User: The target is a heme-binding protein from Paenibacillus montanisoli.

Target sequence: MSLTLAKHLLAASVHKAVLMGLRCDIAIADEGGNMVAFYRMDQARAGDIEVSQNKAWSSVALKMPTSVIAQMAQPGGDAYGINTTNNGRVVILGGGIPLRSRNKVIGGVGVSGGTSAQDAEVADAAVQAFHYLASHAT

Starting minibinder: HRRRRVLVPPVPPDGDAVNVPLVIEDPDGSDSFATGSVRPLPDGALIVKLPGEPDQRIRRLEDFVYEVEED

A model of the two together, with the target as the first chain:
Amino acid sequence: MSLTLAKHLLAASVHKAVLMGLRCDIAIADEGGNMVAFYRMDQARAGDIEVSQNKAWSSVALKMPTSVIAQMAQPGGDAYGINTTNNGRVVILGGGIPLRSRNKVIGGVGVSGGTSAQDAEVADAAVQAFHYLASHAT
Amino acid sequence: HRRRRVLVPPVPPDGDAVNVPLVIEDPDGSDSFATGSVRPLPDGALIVKLPGEPDQRIRRLEDFVYEVEED
């Protein structure tokens, strides 16, 4: 994950959020779950800053979308209580998606600002841009 | 810090202008996001049109990274 690539992914998610009428916080993490880039849209809520960053981290750390983590974390689910681990850093809300290259997680995107489904749509725009750029890299 | 850079996703090299999400890297070190019209030129440069700005010719530095040309 380079900063140039992360900026491209941010641009894609910002564009999607604008089209949806949303004000989002958007985070891009590397393969270690470390922040590479972060963007707060004007009027995006401050409470969504850490949530978006933790969604990016959670998707990398657990190698799955945070929407999947959320489903598994329901009462009676196999991951019930996972949000209490890692000092409460695991987010059980949609909007975090791992970025994969050759079946390896190389980073993650995290979005917060709308509903969990809307956040996942904004994050998916970055995922689509990631694959599009990768298919055209020389 | 002398020239603006523009991060441009892949565009067809022989197609019409397309609207794409762009990163604008200004000489002062600030970044901004815009949707702009990008038209490929035969020599590999692009014409970028941003809202409220005149058309600018940009030259490729590396994959997905361009620099504004000056006269």

Reply: All structures and binding outcomes here are computed, not measured.

User: The first round changes the binder's Phe33 to Arg and Thr35 to Ala. What happens?

Reply: Phe33 rests against the target's Leu10, Ala11, Val14 and Tyr39, while Thr35 hydrogen-bonds to its His15. The variant is predicted to bind far worse and has no reliable placement, so its contacts are unknown. Arginine probably suits that hydrophobic patch poorly, and alanine lacks threonine's hydroxyl. The original remains the parent sequence.

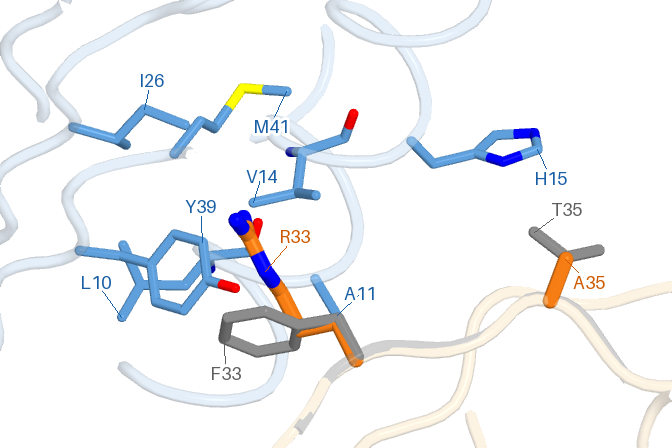
Phe33 to Arg and Thr35 to Ala are overlaid on the parent pose near target Val14, His15 and Tyr39, with old side chains gray, new ones orange and target residues blue. The close-ups each come from a single predicted structure, whose polar contacts are dashed; the text counts only contacts that most of the models share.

User: What about Arg60 to Ile with Asp63 to Glu?

Reply: Arg60, on a strand, grazes the target's Thr138, and Asp63, in a loop, hydrogen-bonds to that threonine, including its backbone. Predicted affinity falls sharply, and the binding geometry becomes uncertain. Glutamate keeps the charge but may overshoot those bonds, though the loss of Arg60 could also matter.

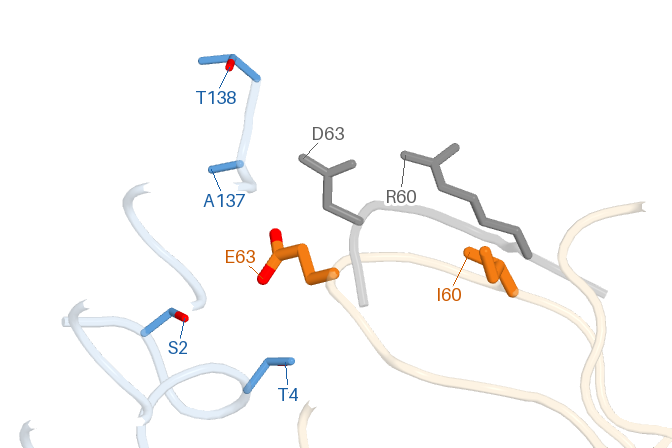
Arg60 to Ile and Asp63 to Glu appear with target Ala137 and Thr138.

User: And Pro10 to Ala with Val23 to Glu?

Reply: Pro10, in a loop, nestles against the target's Tyr132, Leu133 and His136, and its backbone hydrogen-bonds to Tyr132. Val23 touches target Lys7. Predicted binding is greatly reduced, with no dependable pose. Alanine may loosen the loop, and a charge opposite the lysine apparently offers no rescue.

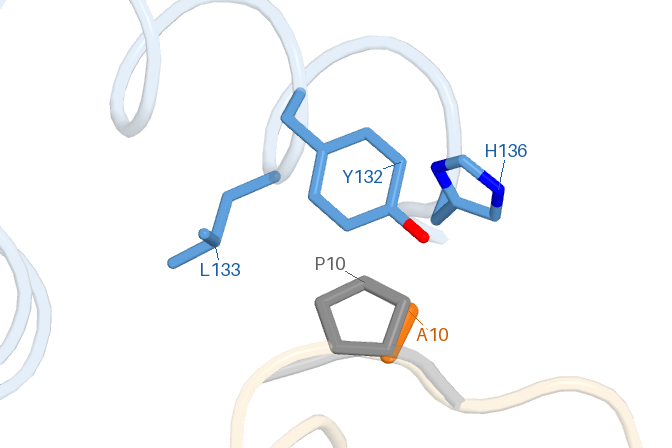
Pro10 to Ala is overlaid on the parent pose beside target Tyr132, Leu133 and His136.

User: How does Glu25 to Phe fare with Phe33 to Arg?

Reply: Glu25 forms a salt bridge with target Lys7, and Phe33 covers the hydrophobic patch. This pair is far inferior by the score and cannot be placed with confidence. Trading away both an ion pair and a nonpolar contact is the likely cost.

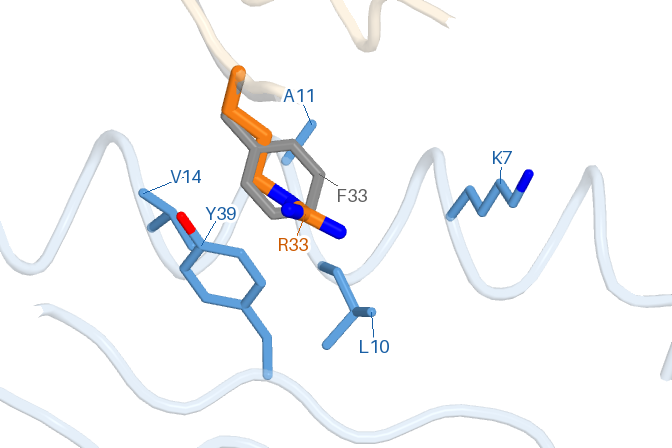
Phe33 to Arg is superimposed on the parent pose near target Leu10, Val14 and Tyr39.

User: Suppose Leu7 to Asn comes with Val23 to Ala?

Reply: The binder's Leu7, on the first strand, lies against the target's Thr4, Lys7 and His8, and Val23 meets the same lysine. The change is expected to hurt badly, leaving the interface unresolved. Lysine has a long hydrocarbon stem, which a polar asparagine and a small alanine probably cover less well.

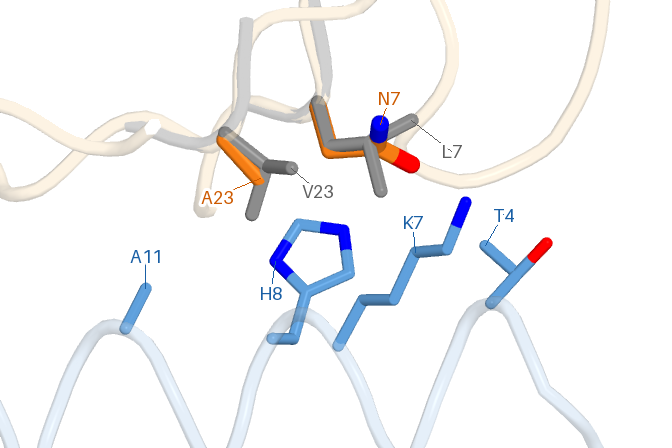
Leu7 to Asn and Val23 to Ala are laid onto the parent pose by target Thr4, Lys7 and His8.

User: What follows from Pro21 to Val and Phe64 to Lys?

Reply: Pro21 touches the target's Ala11 and His15. Phe64, in a loop, sits among target His8, Leu133, His136 and Ala137, with a backbone hydrogen bond to His8. Predicted affinity drops steeply, and no trustworthy arrangement emerges. Lysine may be a poor substitute for a flat ring between two helices, although valine could share the blame.

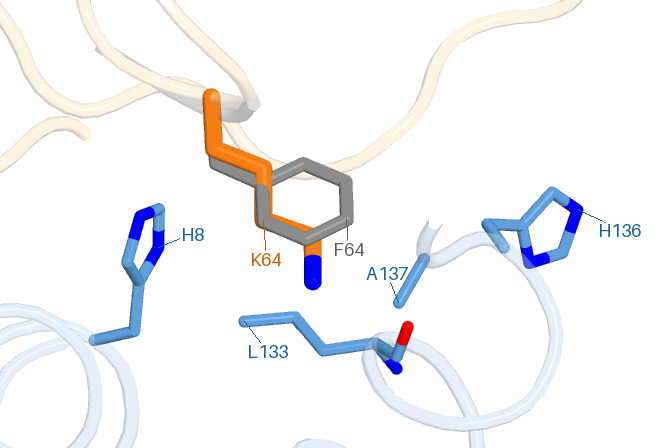
Phe64 to Lys is overlaid on the parent pose among target His8, Leu133 and His136.

User: And Pro10 to Gly with Phe33 to Met?

Reply: Pro10 meets the target's Tyr132 region, and Phe33 its Leu10 and Val14 patch. The design is predicted to bind much worse, with its docking in doubt. Methionine is hydrophobic but flexible, and glycine frees the backbone, so both sites may lose a useful, preformed shape.

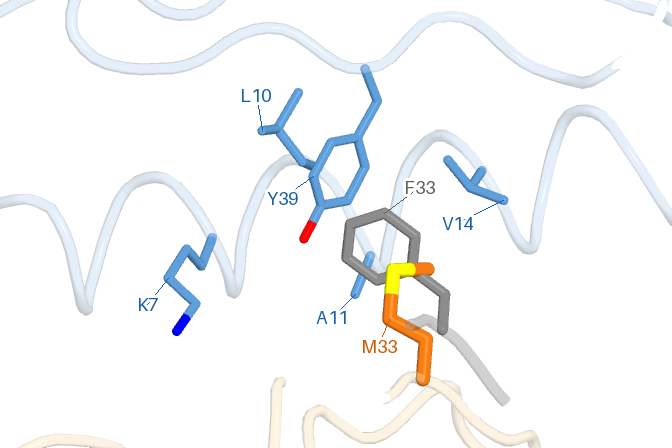
Phe33 to Met is shown with target Leu10, Val14 and Tyr39.

User: What if Leu7 to Met accompanies Phe33 to Arg?

Reply: Leu7 contacts the target's Thr4, Lys7 and His8, with Phe33 further along that helix. Predicted binding is heavily reduced, and the contacts cannot be read reliably. Every variant carrying Arg33 so far does poorly, so this says little about methionine.

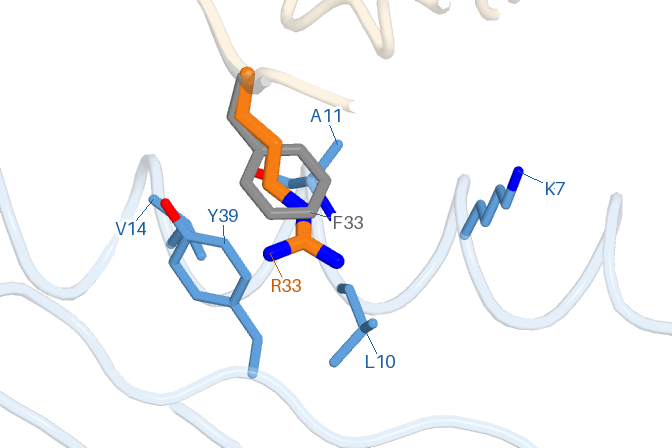
Phe33 to Arg is laid onto the parent pose facing target Leu10, Ala11 and Val14.

User: How about Asp31 to Asn with Asp63 to Glu?

Reply: Asp31 makes a salt bridge to target Lys7, and Asp63 hydrogen-bonds to target Thr138. By the score, the result is far inferior, and its pose is uncertain. Asparagine removes the bridge's negative charge and glutamate lengthens the reach, either of which could be responsible.

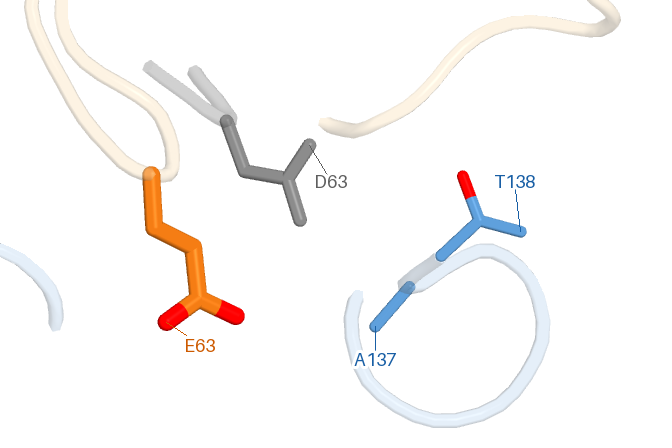
Asp63 to Glu appears beside target Ala137 and Thr138.

User: And Pro21 to Ala with Asp63 to Gln?

Reply: Pro21 leans on the target's Ala11 and His15, while Asp63 holds its Thr138. Predicted affinity falls a long way, without a credible placement. Glutamine and glutamate are both longer than aspartate, which suggests that length matters, though neither is tested alone.

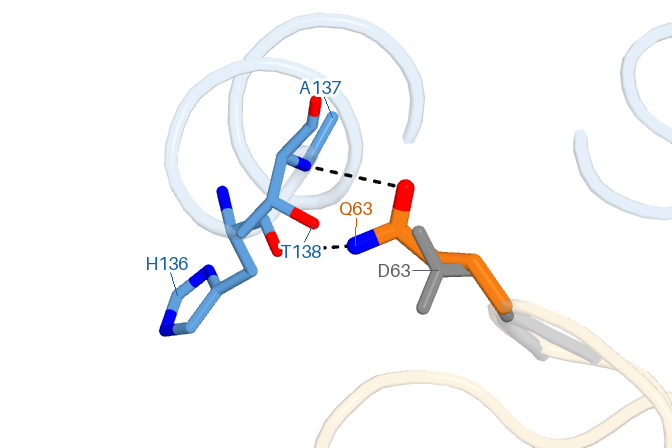
Asp63 to Gln is shown near target His136, Ala137 and Thr138.

User: What do Leu22 to Ser and Phe64 to Leu do?

Reply: Leu22 only brushes target Ala11, whereas Phe64 lies between the target's His8 and His136. Together they are expected to hurt severely, and the interface is undefined. Leucine, like lysine, may miss the ring's broad contact, and serine might destabilize the binder's strand.

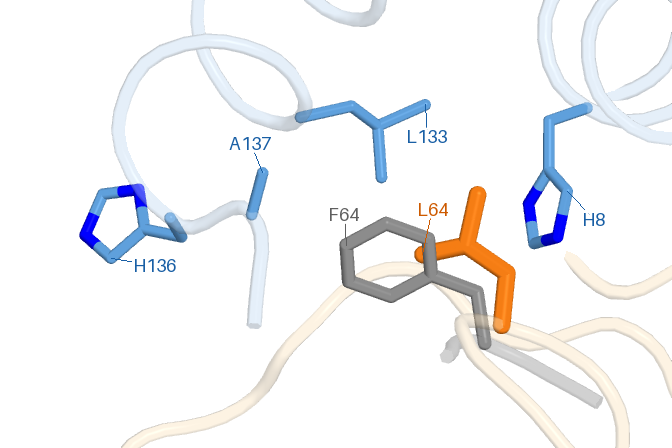
Phe64 to Leu sits among target His8, Leu133, His136 and Ala137.

User: What about Ser30 to Glu with Thr35 to Ala?

Reply: Ser30 has no consistent target contact, while Thr35 touches and hydrogen-bonds to target His15. The pair is predicted to bind far worse and lacks a convincing pose. The missing hydroxyl is the simpler explanation, but an effect of the added charge remains possible.

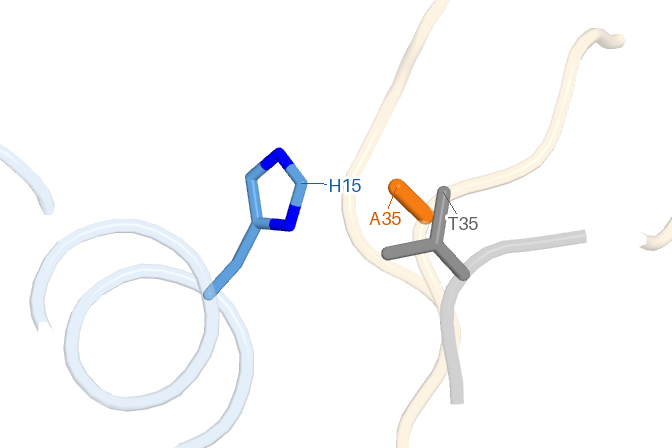
Thr35 to Ala is shown opposite target His15.

User: And Pro10 to Leu with Val23 to Met?

Reply: Pro10 fits against the target's Tyr132, Leu133 and His136, and Val23 against its Lys7. Predicted binding is sharply reduced, with no settled geometry. Variants with smaller residues here also do poorly, so shape and backbone preference may count for more than bulk.

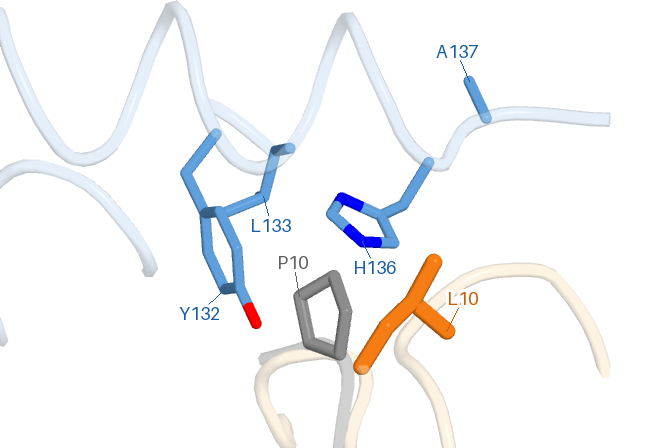
Pro10 to Leu is overlaid on the parent pose near target Tyr132, Leu133 and His136.

User: How do Val6 to Leu and Asn19 to Asp fare?

Reply: Both lie on strands without steady target contact. The variant is predicted to bind better and becomes the parent sequence. Neither new residue gains a steady contact, and the binder's Pro21 loses touch with target Ala11. The contacts do not explain the gain, and neither mutation can be credited alone.

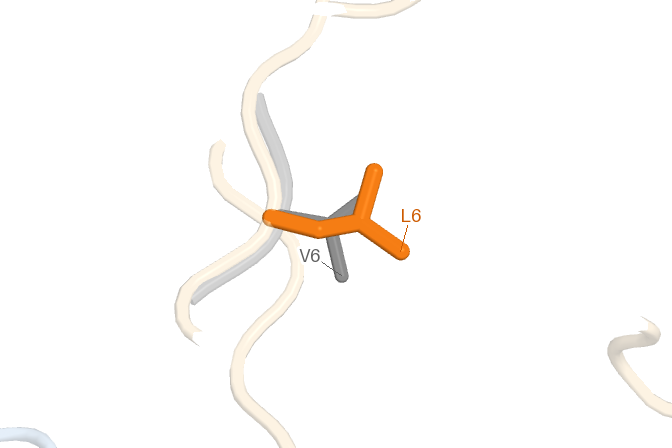
Val6 to Leu is shown, with no target residue close enough to draw.

User: What about Leu22 to Lys with Phe33 to Leu?

Reply: Leu22 skims target Ala11, and Phe33 covers the patch around it. Against the new parent sequence, predicted affinity falls steeply, and the placement is unreliable. As with methionine, hydrophobicity alone may not replace the ring, though lysine could also disturb the binder's fold.

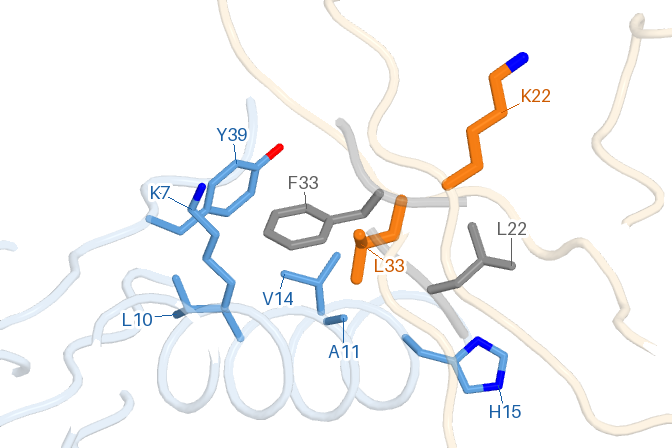
Leu22 to Lys and Phe33 to Leu are laid onto the parent pose near target Ala11, Val14 and Tyr39.

User: And Val8 to Ile with Ile58 to Leu?

Reply: Val8, in a loop, lightly touches target His8, and Ile58, on a strand, makes no lasting target contact. Predicted binding is improved, so both mutations join the parent sequence. Ile8 still only grazes His8, and Leu58 gains no steady contact. Better packing within the binder is possible, but the interface offers no clear reason.

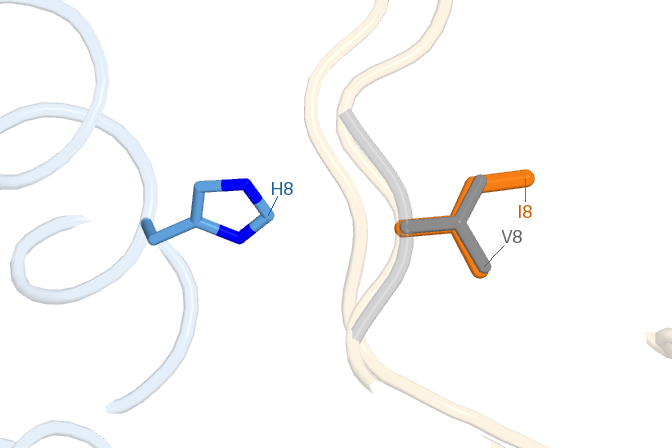
Val8 to Ile appears next to target His8.

User: What happens with Ile8 to Ala and Phe33 to Arg?

Reply: Ile8 brushes target His8, and Phe33 retains its hydrophobic patch. This combination is far inferior by the score, with no dependable interface. Arginine is again the likelier culprit, so the value of Ile8 stays unclear.

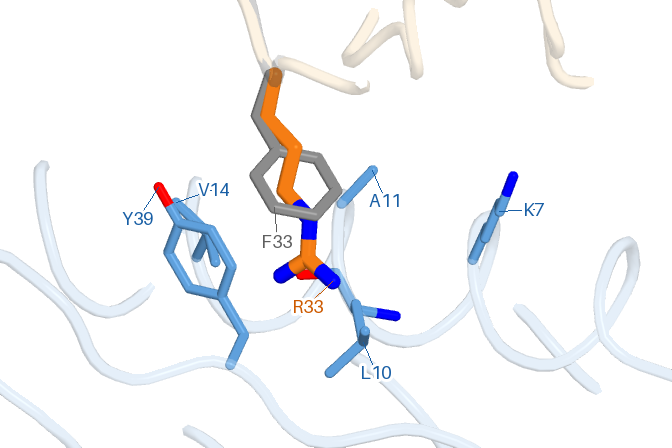
Phe33 to Arg is superimposed on the parent pose by target Leu10, Val14 and Tyr39.

User: And Val23 to Ser with Phe33 to Gln?

Reply: Val23 touches the target's Lys7, and Phe33 its Leu10, Ala11, Val14 and Tyr39. The mutations are expected to hurt greatly, and the pose is again doubtful. Both put polar groups where nonpolar contact probably serves better.

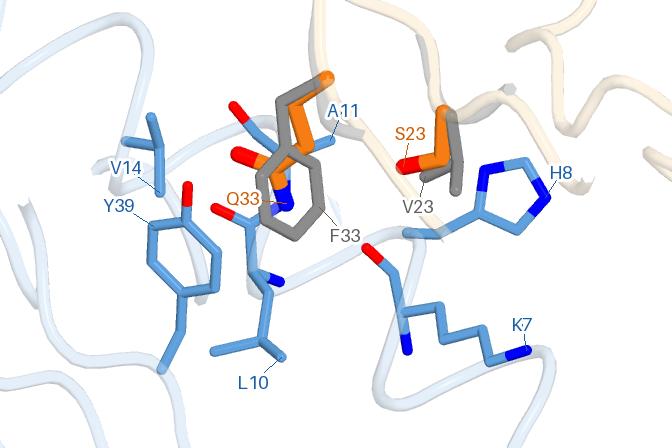
Val23 to Ser and Phe33 to Gln are overlaid on the parent pose near target Lys7, Val14 and Tyr39.

User: Which design is best overall, and what does this target want?

Reply: The best carries Val6 to Leu, Val8 to Ile, Asn19 to Asp and Ile58 to Leu. It is predicted to bind far better than the start, with a confidently modelled interface.

Final sequence: HRRRRLLIPPVPPDGDAVDVPLVIEDPDGSDSFATGSVRPLPDGALIVKLPGEPDQRLRRLEDFVYEVEED

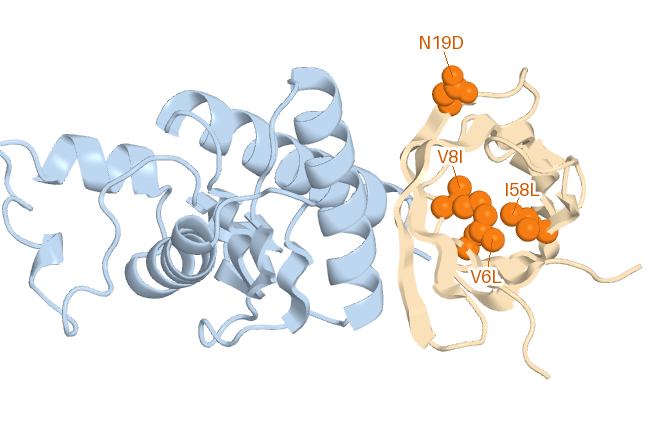
The final complex shows the target in pale blue and the binder in pale orange, with side chains that differ from the start as orange spheres.

The predictions favor keeping the binder's aromatic rings: Phe33 on the target's Leu10, Ala11, Val14 and Tyr39, and Phe64 among its His8, Leu133, His136 and Ala137. They favor nonpolar Leu7 and Val23 against target Lys7, with acidic Glu25 and Asp31 pairing with its charge. Rigid Pro10 suits the target's Tyr132 region, Pro21 and the hydroxyl-bearing Thr35 suit its His15, and short Asp63 suits its Thr138.

Mutations always come in pairs here, so each preference is an inference. Still, the predictions argue against replacing the rings, neutralizing the acids or lengthening Asp63, and they favor modest changes outside the main contacts.